User: The target is the ferredoxin subunit of a bacterial 3-phenylpropionate/cinnamic acid dioxygenase: MLRACTVDELPPGESVRIAGPEPIAVFNADGELYAIGDTCSHQDASLADGWLEGCFVECPLHAALFDLRTGLPSCLPAKEAVRTYEVRVEAGVIYVLAEAAGRAEDAA

The starting binder is a nanobody: QLQLVESGGGLVQAGGSLRLSCTASGSTSKMGWFRQGPGKEREFVAYINVKNGRTYYADSVKGRFTISRDNAKNTLYLQMNSLKSEDTAVYYCAAQRPGTTEPPVWGKGTRVTVSS

Predicted complex (target, then binder):
Amino acid sequence: MLRACTVDELPPGESVRIAGPEPIAVFNADGELYAIGDTCSHQDASLADGWLEGCFVECPLHAALFDLRTGLPSCLPAKEAVRTYEVRVEAGVIYVLAEAAGRAEDAA
Amino acid sequence: QLQLVESGGGLVQAGGSLRLSCTASGSTSKMGWFRQGPGKEREFVAYINVKNGRTYYADSVKGRFTISRDNAKNTLYLQMNSLKSEDTAVYYCAAQRPGTTEPPVWGKGTRVTVSS
Repeated sequence: MLRACTVDELPPGESVRIAGPEPIAVFNADGELYAIGDTCSHQDASLADGWLEGCFVECPLHAALFDLRTGLPSCLPAKEAVRTYEVRVEAGVIYVLAEAAGRAEDAA
Repeated sequence: QLQLVESGGGLVQAGGSLRLSCTASGSTSKMGWFRQGPGKEREFVAYINVKNGRTYYADSVKGRFTISRDNAKNTLYLQMNSLKSEDTAVYYCAAQRPGTTEPPVWGKGTRVTVSS
């Protein structure tokens, strides 16, 4: 699990970026926590910097909206979805499960 | 109620410079400049995340425009250099309130006219 921040550090309407080779954006949208890949699919824009409206975040460079629940973009032309990650809260700390790298070897 | 007031617009010759200001009446988390040219849809110009200071620019203004913020004065700036006739537009400040997912608040705009 990757540590994001404490619950107190991420009030509703706010976001935080977990740095790394594959950065992750964590959002508190009206009391619900979501985690998605932080990189806007077209350019090196951080979705954690974007405009948060409901369960959607708007990329700061584009008018592209990403659904925090699915990672799917709504822009035209839509290029790539971002990954979604499971969020857990333990002892007042927000963690993200970064299993995506290990799952490519499962099944098949 | 968050209110945004732009100033600094005017008439300038191509190649000239202007600095736009946007003063917010309350706390903001994200702020940006947008513009609407004659007969065009409103377009993104520049953006700053107030919390972390990260900035973004439209390709058409990169290297010529600089967005900055004075936190003590709650004021957003847009330094516009090497102005072109294509920069002629009404420039709008937009900001999002912290702690909410409500749509951004918009200013009334300030007009910039670049003459050739």

How does it sit?

Model: Numbering each chain sequentially, binder Asn49, Asn52, Arg54 and Tyr56 surround target Asp49. Binder Lys30, Phe34, Tyr47, Gln96 and Pro104 gather around target Trp51. All structures and binding outcomes here are computer predictions, not measurements.

User: Could Tyr47Phe boost the nanobody's binding?

Model: Tyr47 lies against target Asp49, Trp51 and Pro60, hydrogen-bonding to the aspartate's backbone. Yes, predicted binding improves greatly, making this the current lead. Phenylalanine gives up the bond but keeps those neighbours, while binder Lys30 reaches target Asp49 and binder Pro104 reaches target Glu53. This partly nonpolar spot may prefer a ring without a hydroxyl.

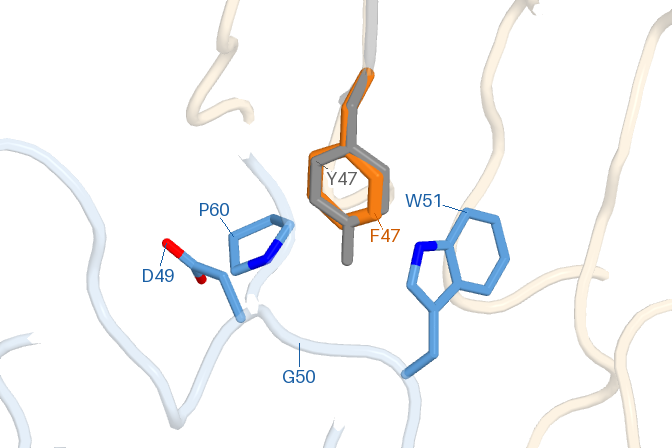
Tyr47Phe, old side chain gray and new orange, with target Asp49, Gly50, Trp51 and Pro60 in blue. In every panel, a dashed line is a polar contact in that particular model; a bond that most other predictions lack is treated as absent in the text.

User: Does Asn49His cost us any binding?

Model: Binder Asn49 hydrogen-bonds to target Asp49. Yes, predicted binding falls, so asparagine stays. Histidine touches the aspartate without that bond, binder Lys30 and Arg54 no longer nestle against it, and binder Gly99 loses its bond to target Glu14. These losses may add up.

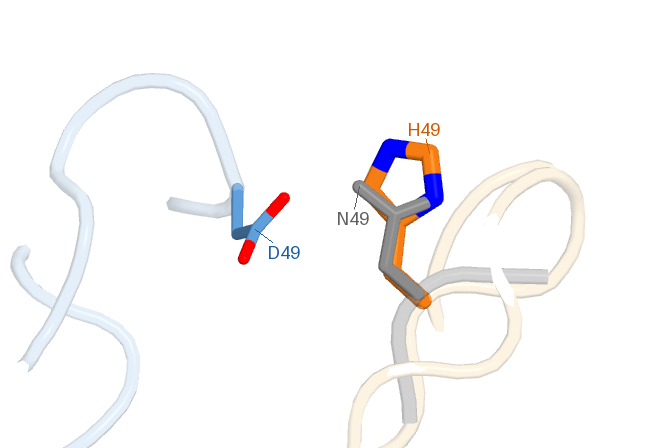
Asn49His beside target Asp49.

User: Is Lys30Asn harmful or helpful?

Model: Lys30 touches target Asp49, Gly50 and Trp51, bonding to the glycine's backbone. Neither, apparently: predicted binding holds, and the current lead stays. Asparagine hydrogen-bonds to the target backbone at Asp49 and Gly50, and binder Phe34 and Phe44 reach target His62, perhaps offsetting lost contacts.

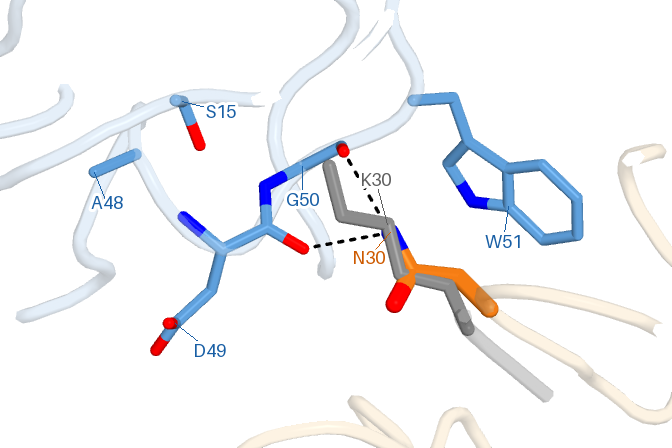
Lys30Asn with target Asp49, Gly50 and Trp51.

User: I'd welcome your opinion on whether Gly32Asp with Gln96Tyr pushes affinity up or down.

Model: Gly32 grazes target Trp51; Gln96 rests against that ring and hydrogen-bonds to target Leu52's backbone. Predicted affinity goes far down. No reliable binding arrangement emerges, so crowding around the tryptophan is only a guess.

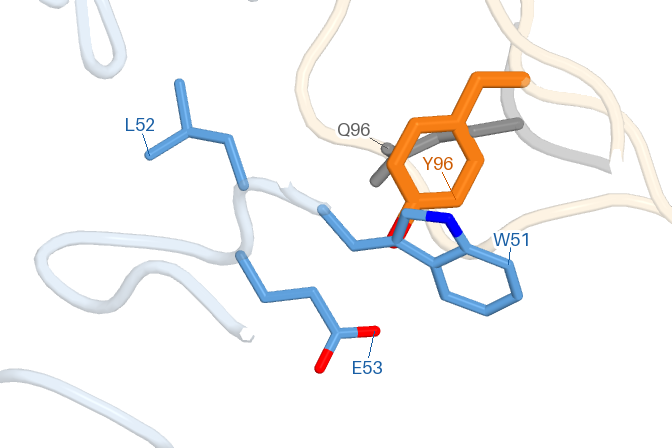
Gln96Tyr with target Trp51, Leu52 and Glu53.

User: Could Gly32Trp with Asn49His strengthen binding?

Model: Gly32 skims target Trp51, and binder Asn49 bonds to target Asp49. No, expected binding is much weaker, and the pose is uncertain. Tryptophan may not fit where glycine sits, though this round cannot isolate its effect.

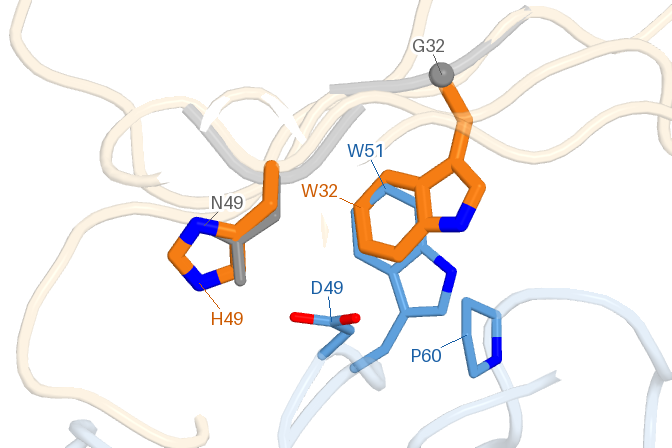
Gly32Trp and Asn49His laid onto the earlier design's pose, with target Asp49, Trp51 and Pro60.

User: Do Phe47His and Asn49Tyr cost us anything?

Model: Phe47 contacts target Asp49, Trp51 and Pro60; Asn49 bonds to that aspartate. Yes, much predicted binding is lost. His47 no longer meets the aspartate, Tyr49 touches it without bonding, and binder Tyr56 loses its bond to target Ser46. The pair probably loosens this patch.

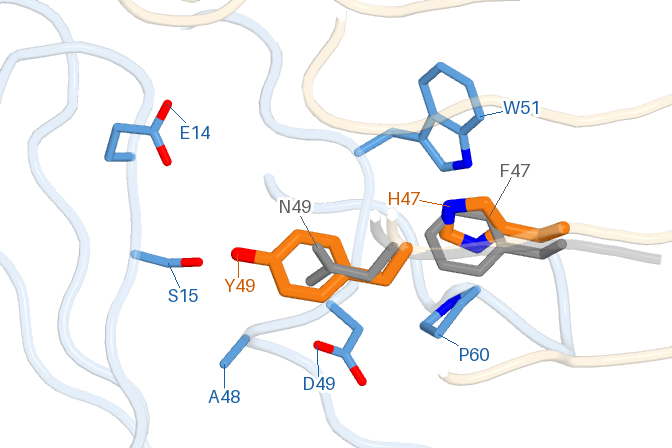
Phe47His and Asn49Tyr with target Asp49, Trp51 and Pro60.

User: Is Tyr56Ile with Thr101Gln harmful or helpful?

Model: Tyr56 touches target Ala45, Pro60 and Leu61 and hydrogen-bonds to Ser46 and Asp49. Thr101 touches target Leu52 and Glu53 and bonds to Asp30 and Gly54. Very harmful, the prediction suggests. The pose is unresolved, but isoleucine cannot supply tyrosine's side-chain hydrogen bonds, which may contribute.

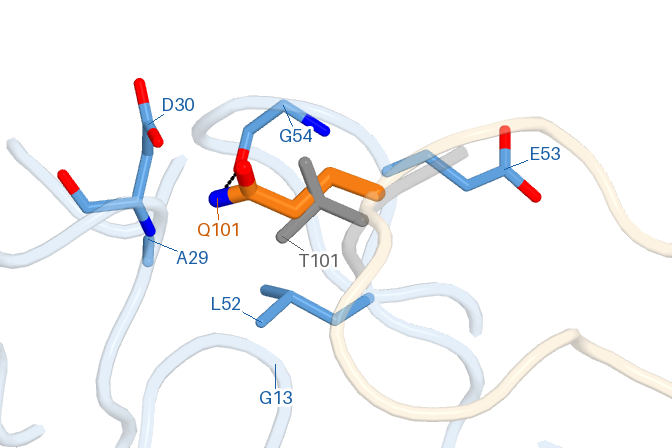
Thr101Gln with target Asp30, Leu52, Glu53 and Gly54.

User: In your opinion, does Arg54Tyr with Pro98Lys move affinity up or down?

Model: Arg54 forms a salt bridge with target Asp49, despite lying near target Arg17; Pro98 brushes target Glu14. Sharply down, as modelled. Tyr54 hardly reaches the aspartate, and Lys98 only brushes the glutamate. Losing the salt bridge without replacement is a plausible cause.

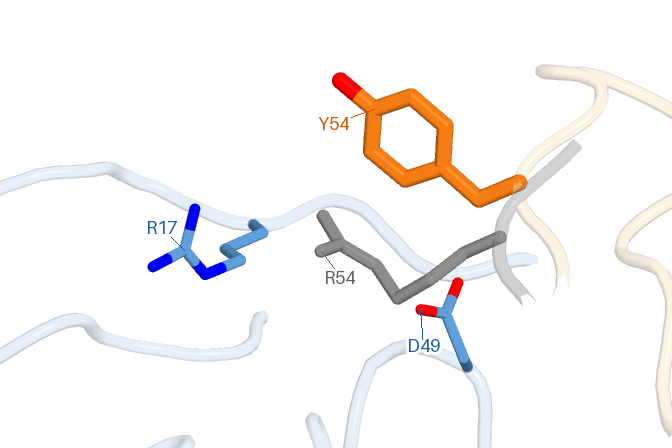
Arg54Tyr with target Arg17 and Asp49.

User: Could Thr101Ser with Glu102Tyr boost binding?

Model: Thr101 engages target Asp30 and Leu52 through Gly54; Glu102 skims target Leu52 and Glu53. No, computed binding drops steeply. Ser101 keeps only the leucine, bonding to its backbone, and Tyr102 scarcely reaches it. The loop's smaller footprint may be responsible.

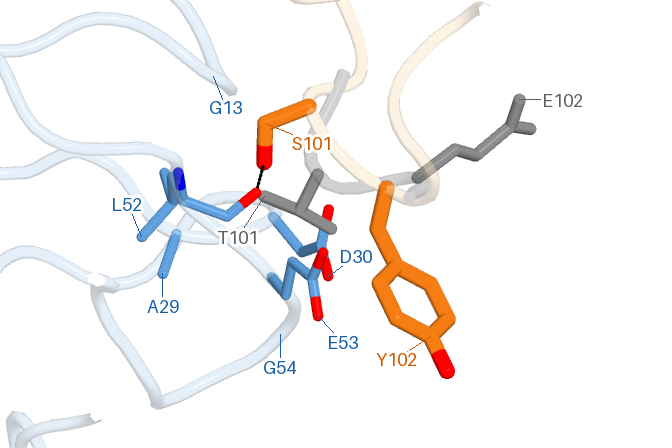
Thr101Ser and Glu102Tyr with target Asp30, Leu52, Glu53 and Gly54.

User: Is there a cost to Asn52Ser with Pro103Glu?

Model: Asn52 hydrogen-bonds to target Asp49, and Pro103 grazes target Glu53. Yes, a large predicted cost, with no dependable pose. Serine may be too short for the bond, or the two glutamates may repel.

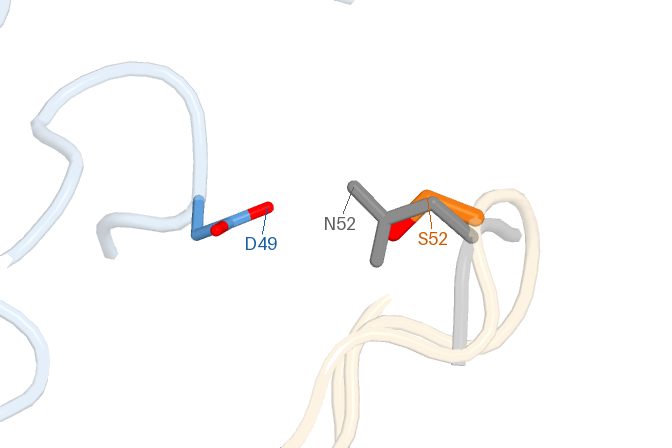
Asn52Ser beside target Asp49.

User: Does Asn49Arg with Gln96Asn harm or help?

Model: Asn49 bonds to target Asp49; Gln96 engages target Trp51 and Leu52. It harms predicted binding greatly, leaving the new contacts unclear. Arginine's charge suits an aspartate, but its bulk may not fit, and asparagine may lack glutamine's reach.

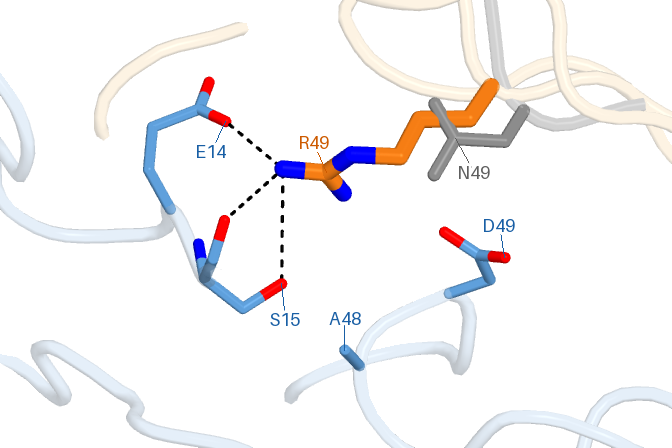
Asn49Arg with target Glu14, Ser15, Ala48 and Asp49.

User: Would you say Gly32Asn with Asn49Ser pushes affinity up or down?

Model: Gly32 lightly touches target Trp51, while Asn49 bonds to target Asp49. Far down, by prediction. Without a trustworthy pose, contacts cannot explain why.

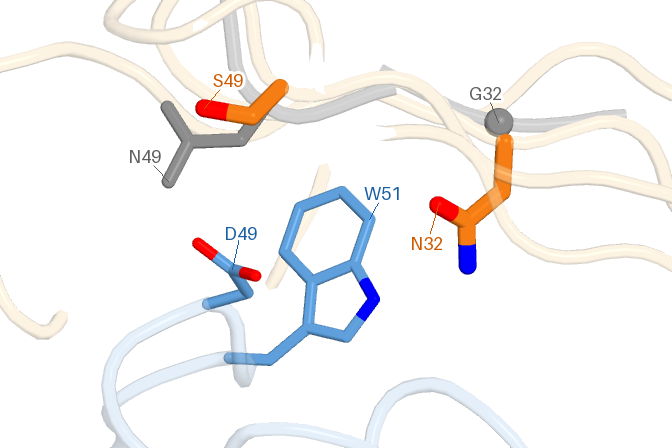
Gly32Asn and Asn49Ser with target Asp49 and Trp51.

User: Could Ala95Leu with Gln96Asp improve binding?

Model: Ala95 brushes target Trp51; Gln96 leans on it and bonds to target Leu52. No, expected binding falls heavily, and the placement is uncertain. Extra bulk or a negative charge beside the tryptophan may be unwelcome.

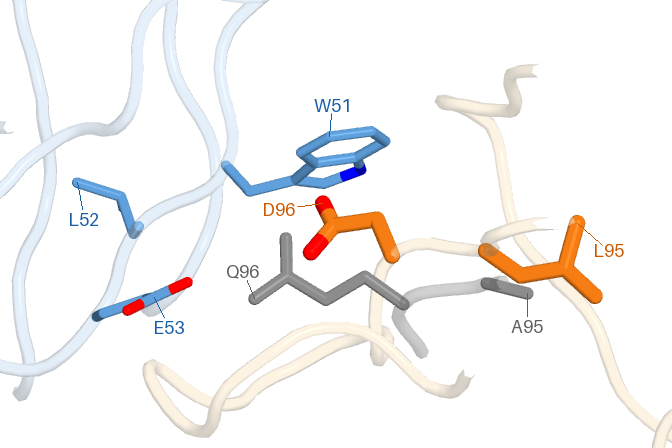
Ala95Leu and Gln96Asp with target Trp51, Leu52 and Glu53.

User: Do we lose anything with Asn49Met and Gly99Lys?

Model: Asn49 bonds to target Asp49, and Gly99's backbone to target Glu14. Yes, a great deal of predicted binding, and no convincing pose remains. Methionine cannot replace asparagine's bond, and removing glycine might strain the loop.

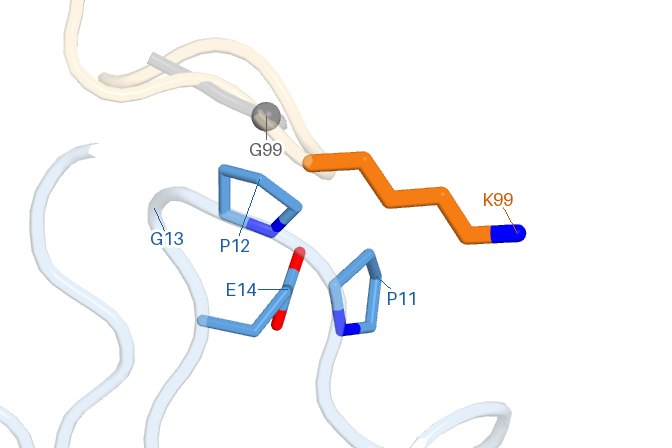
Gly99Lys with target Pro12, Gly13 and Glu14.

User: Is Thr101Ile with Pro104Arg harmful or helpful?

Model: Thr101 bonds to target Asp30 and Gly54 and touches Leu52 and Glu53; Pro104 rests against target Trp51 and Glu53. Helpful, apparently: predicted binding improves, and both substitutions join Phe47 in the current lead.

Ile101 loses the aspartate bond but fits against target Ala29, Asp30, Leu52 and Gly54, keeping the backbone bond to the glycine. Arg104 still meets target Trp51 and adds salt bridges to Glu53 and Glu58, plus a backbone bond to Glu53. Nonpolar contact, charge pairing or both could explain the gain.

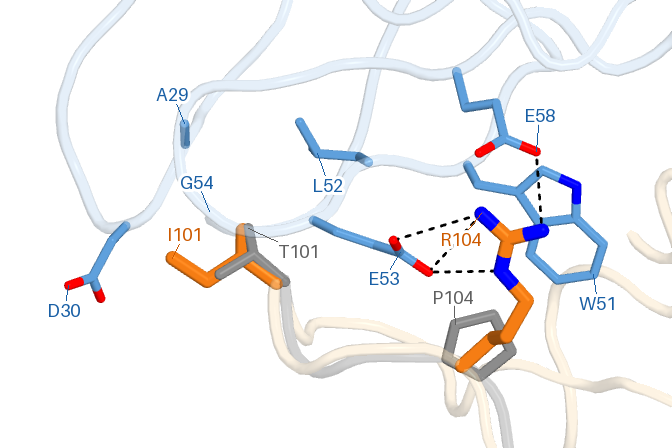
Thr101Ile and Pro104Arg with target Ala29, Asp30, Trp51 through Gly54, and Glu58.

User: I'd welcome your view on whether Tyr56Phe with Ile101Leu sends affinity up or down.

Model: Tyr56 bonds to target Ser46 and Asp49 amid Ala45, Pro60 and Leu61; Ile101 sits as just described. Computed affinity goes far down. Leu101 keeps isoleucine's contacts, whereas Phe56 loses both hydrogen bonds and touches only target Asp49 and Pro60. That points toward the missing hydroxyl, though neither substitution is tested alone.

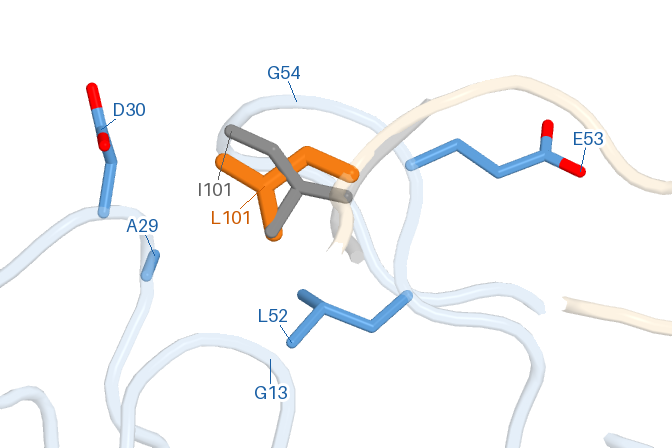
Ile101Leu with target Ala29, Asp30, Leu52 and Gly54.

User: Could Asn49His boost binding in the current lead?

Model: Binder Asn49 still bonds to target Asp49. No, predicted binding stays about level, so asparagine remains. Histidine again touches without bonding; binder Lys30 loses contact with the aspartate, and binder Lys51 loses a salt bridge to target Glu14. Perhaps the contacts from Ile101 and Arg104 cushion a substitution that hurts without them.

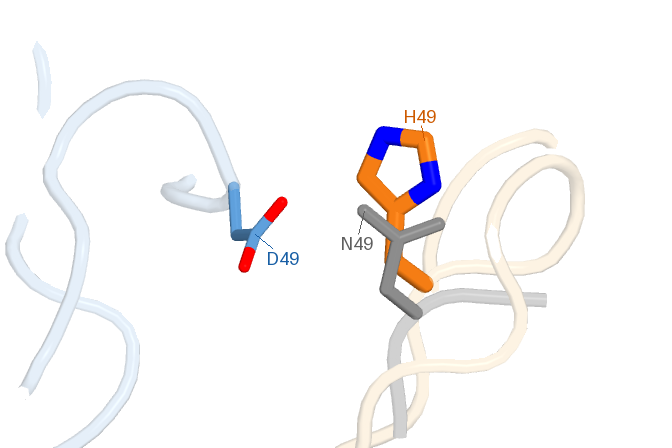
Asn49His beside target Asp49.

User: Which design comes out best?

Model: The one carrying Tyr47Phe, Thr101Ile and Pro104Arg, with a confident pose and far better predicted binding than the start: QLQLVESGGGLVQAGGSLRLSCTASGSTSKMGWFRQGPGKEREFVAFINVKNGRTYYADSVKGRFTISRDNAKNTLYLQMNSLKSEDTAVYYCAAQRPGTIEPRVWGKGTRVTVSS

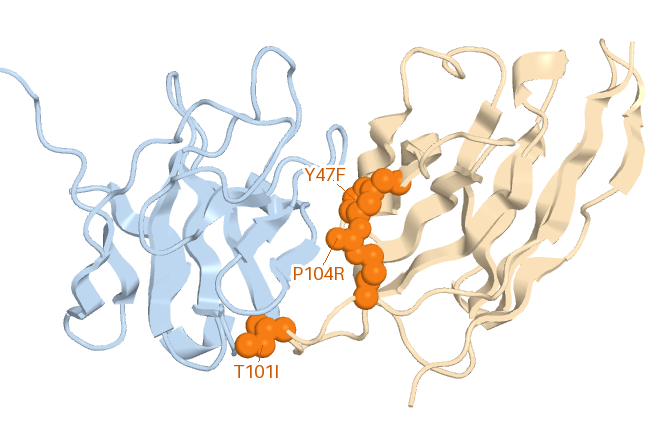
The final complex, target pale blue and binder pale orange, with Tyr47Phe, Thr101Ile and Pro104Arg as orange spheres.

User: What does this target want from a binder?

Model: The predictions favor polar partners around target Asp49: hydrogen bonds from binder Asn49, Asn52 and Tyr56, and a salt bridge from Arg54. Beside target Trp51 and Pro60 they favor phenylalanine at binder position 47, the only gain traced to a single substitution. A ring hydroxyl thus seems unhelpful at 47 but valuable at 56.

Along target Trp51 through Glu58, they favor binder Gln96 reaching the backbone, with nonpolar Ile101 and positive Arg104 as a pair. Binder position 30 accepts lysine or asparagine, while histidine at 49 is tolerated only in the later design.

They discourage enlarging binder Gly32, replacing Gln96, or stripping target Asp49 of its partners, though these warnings rest mostly on paired substitutions whose separate effects are unknown.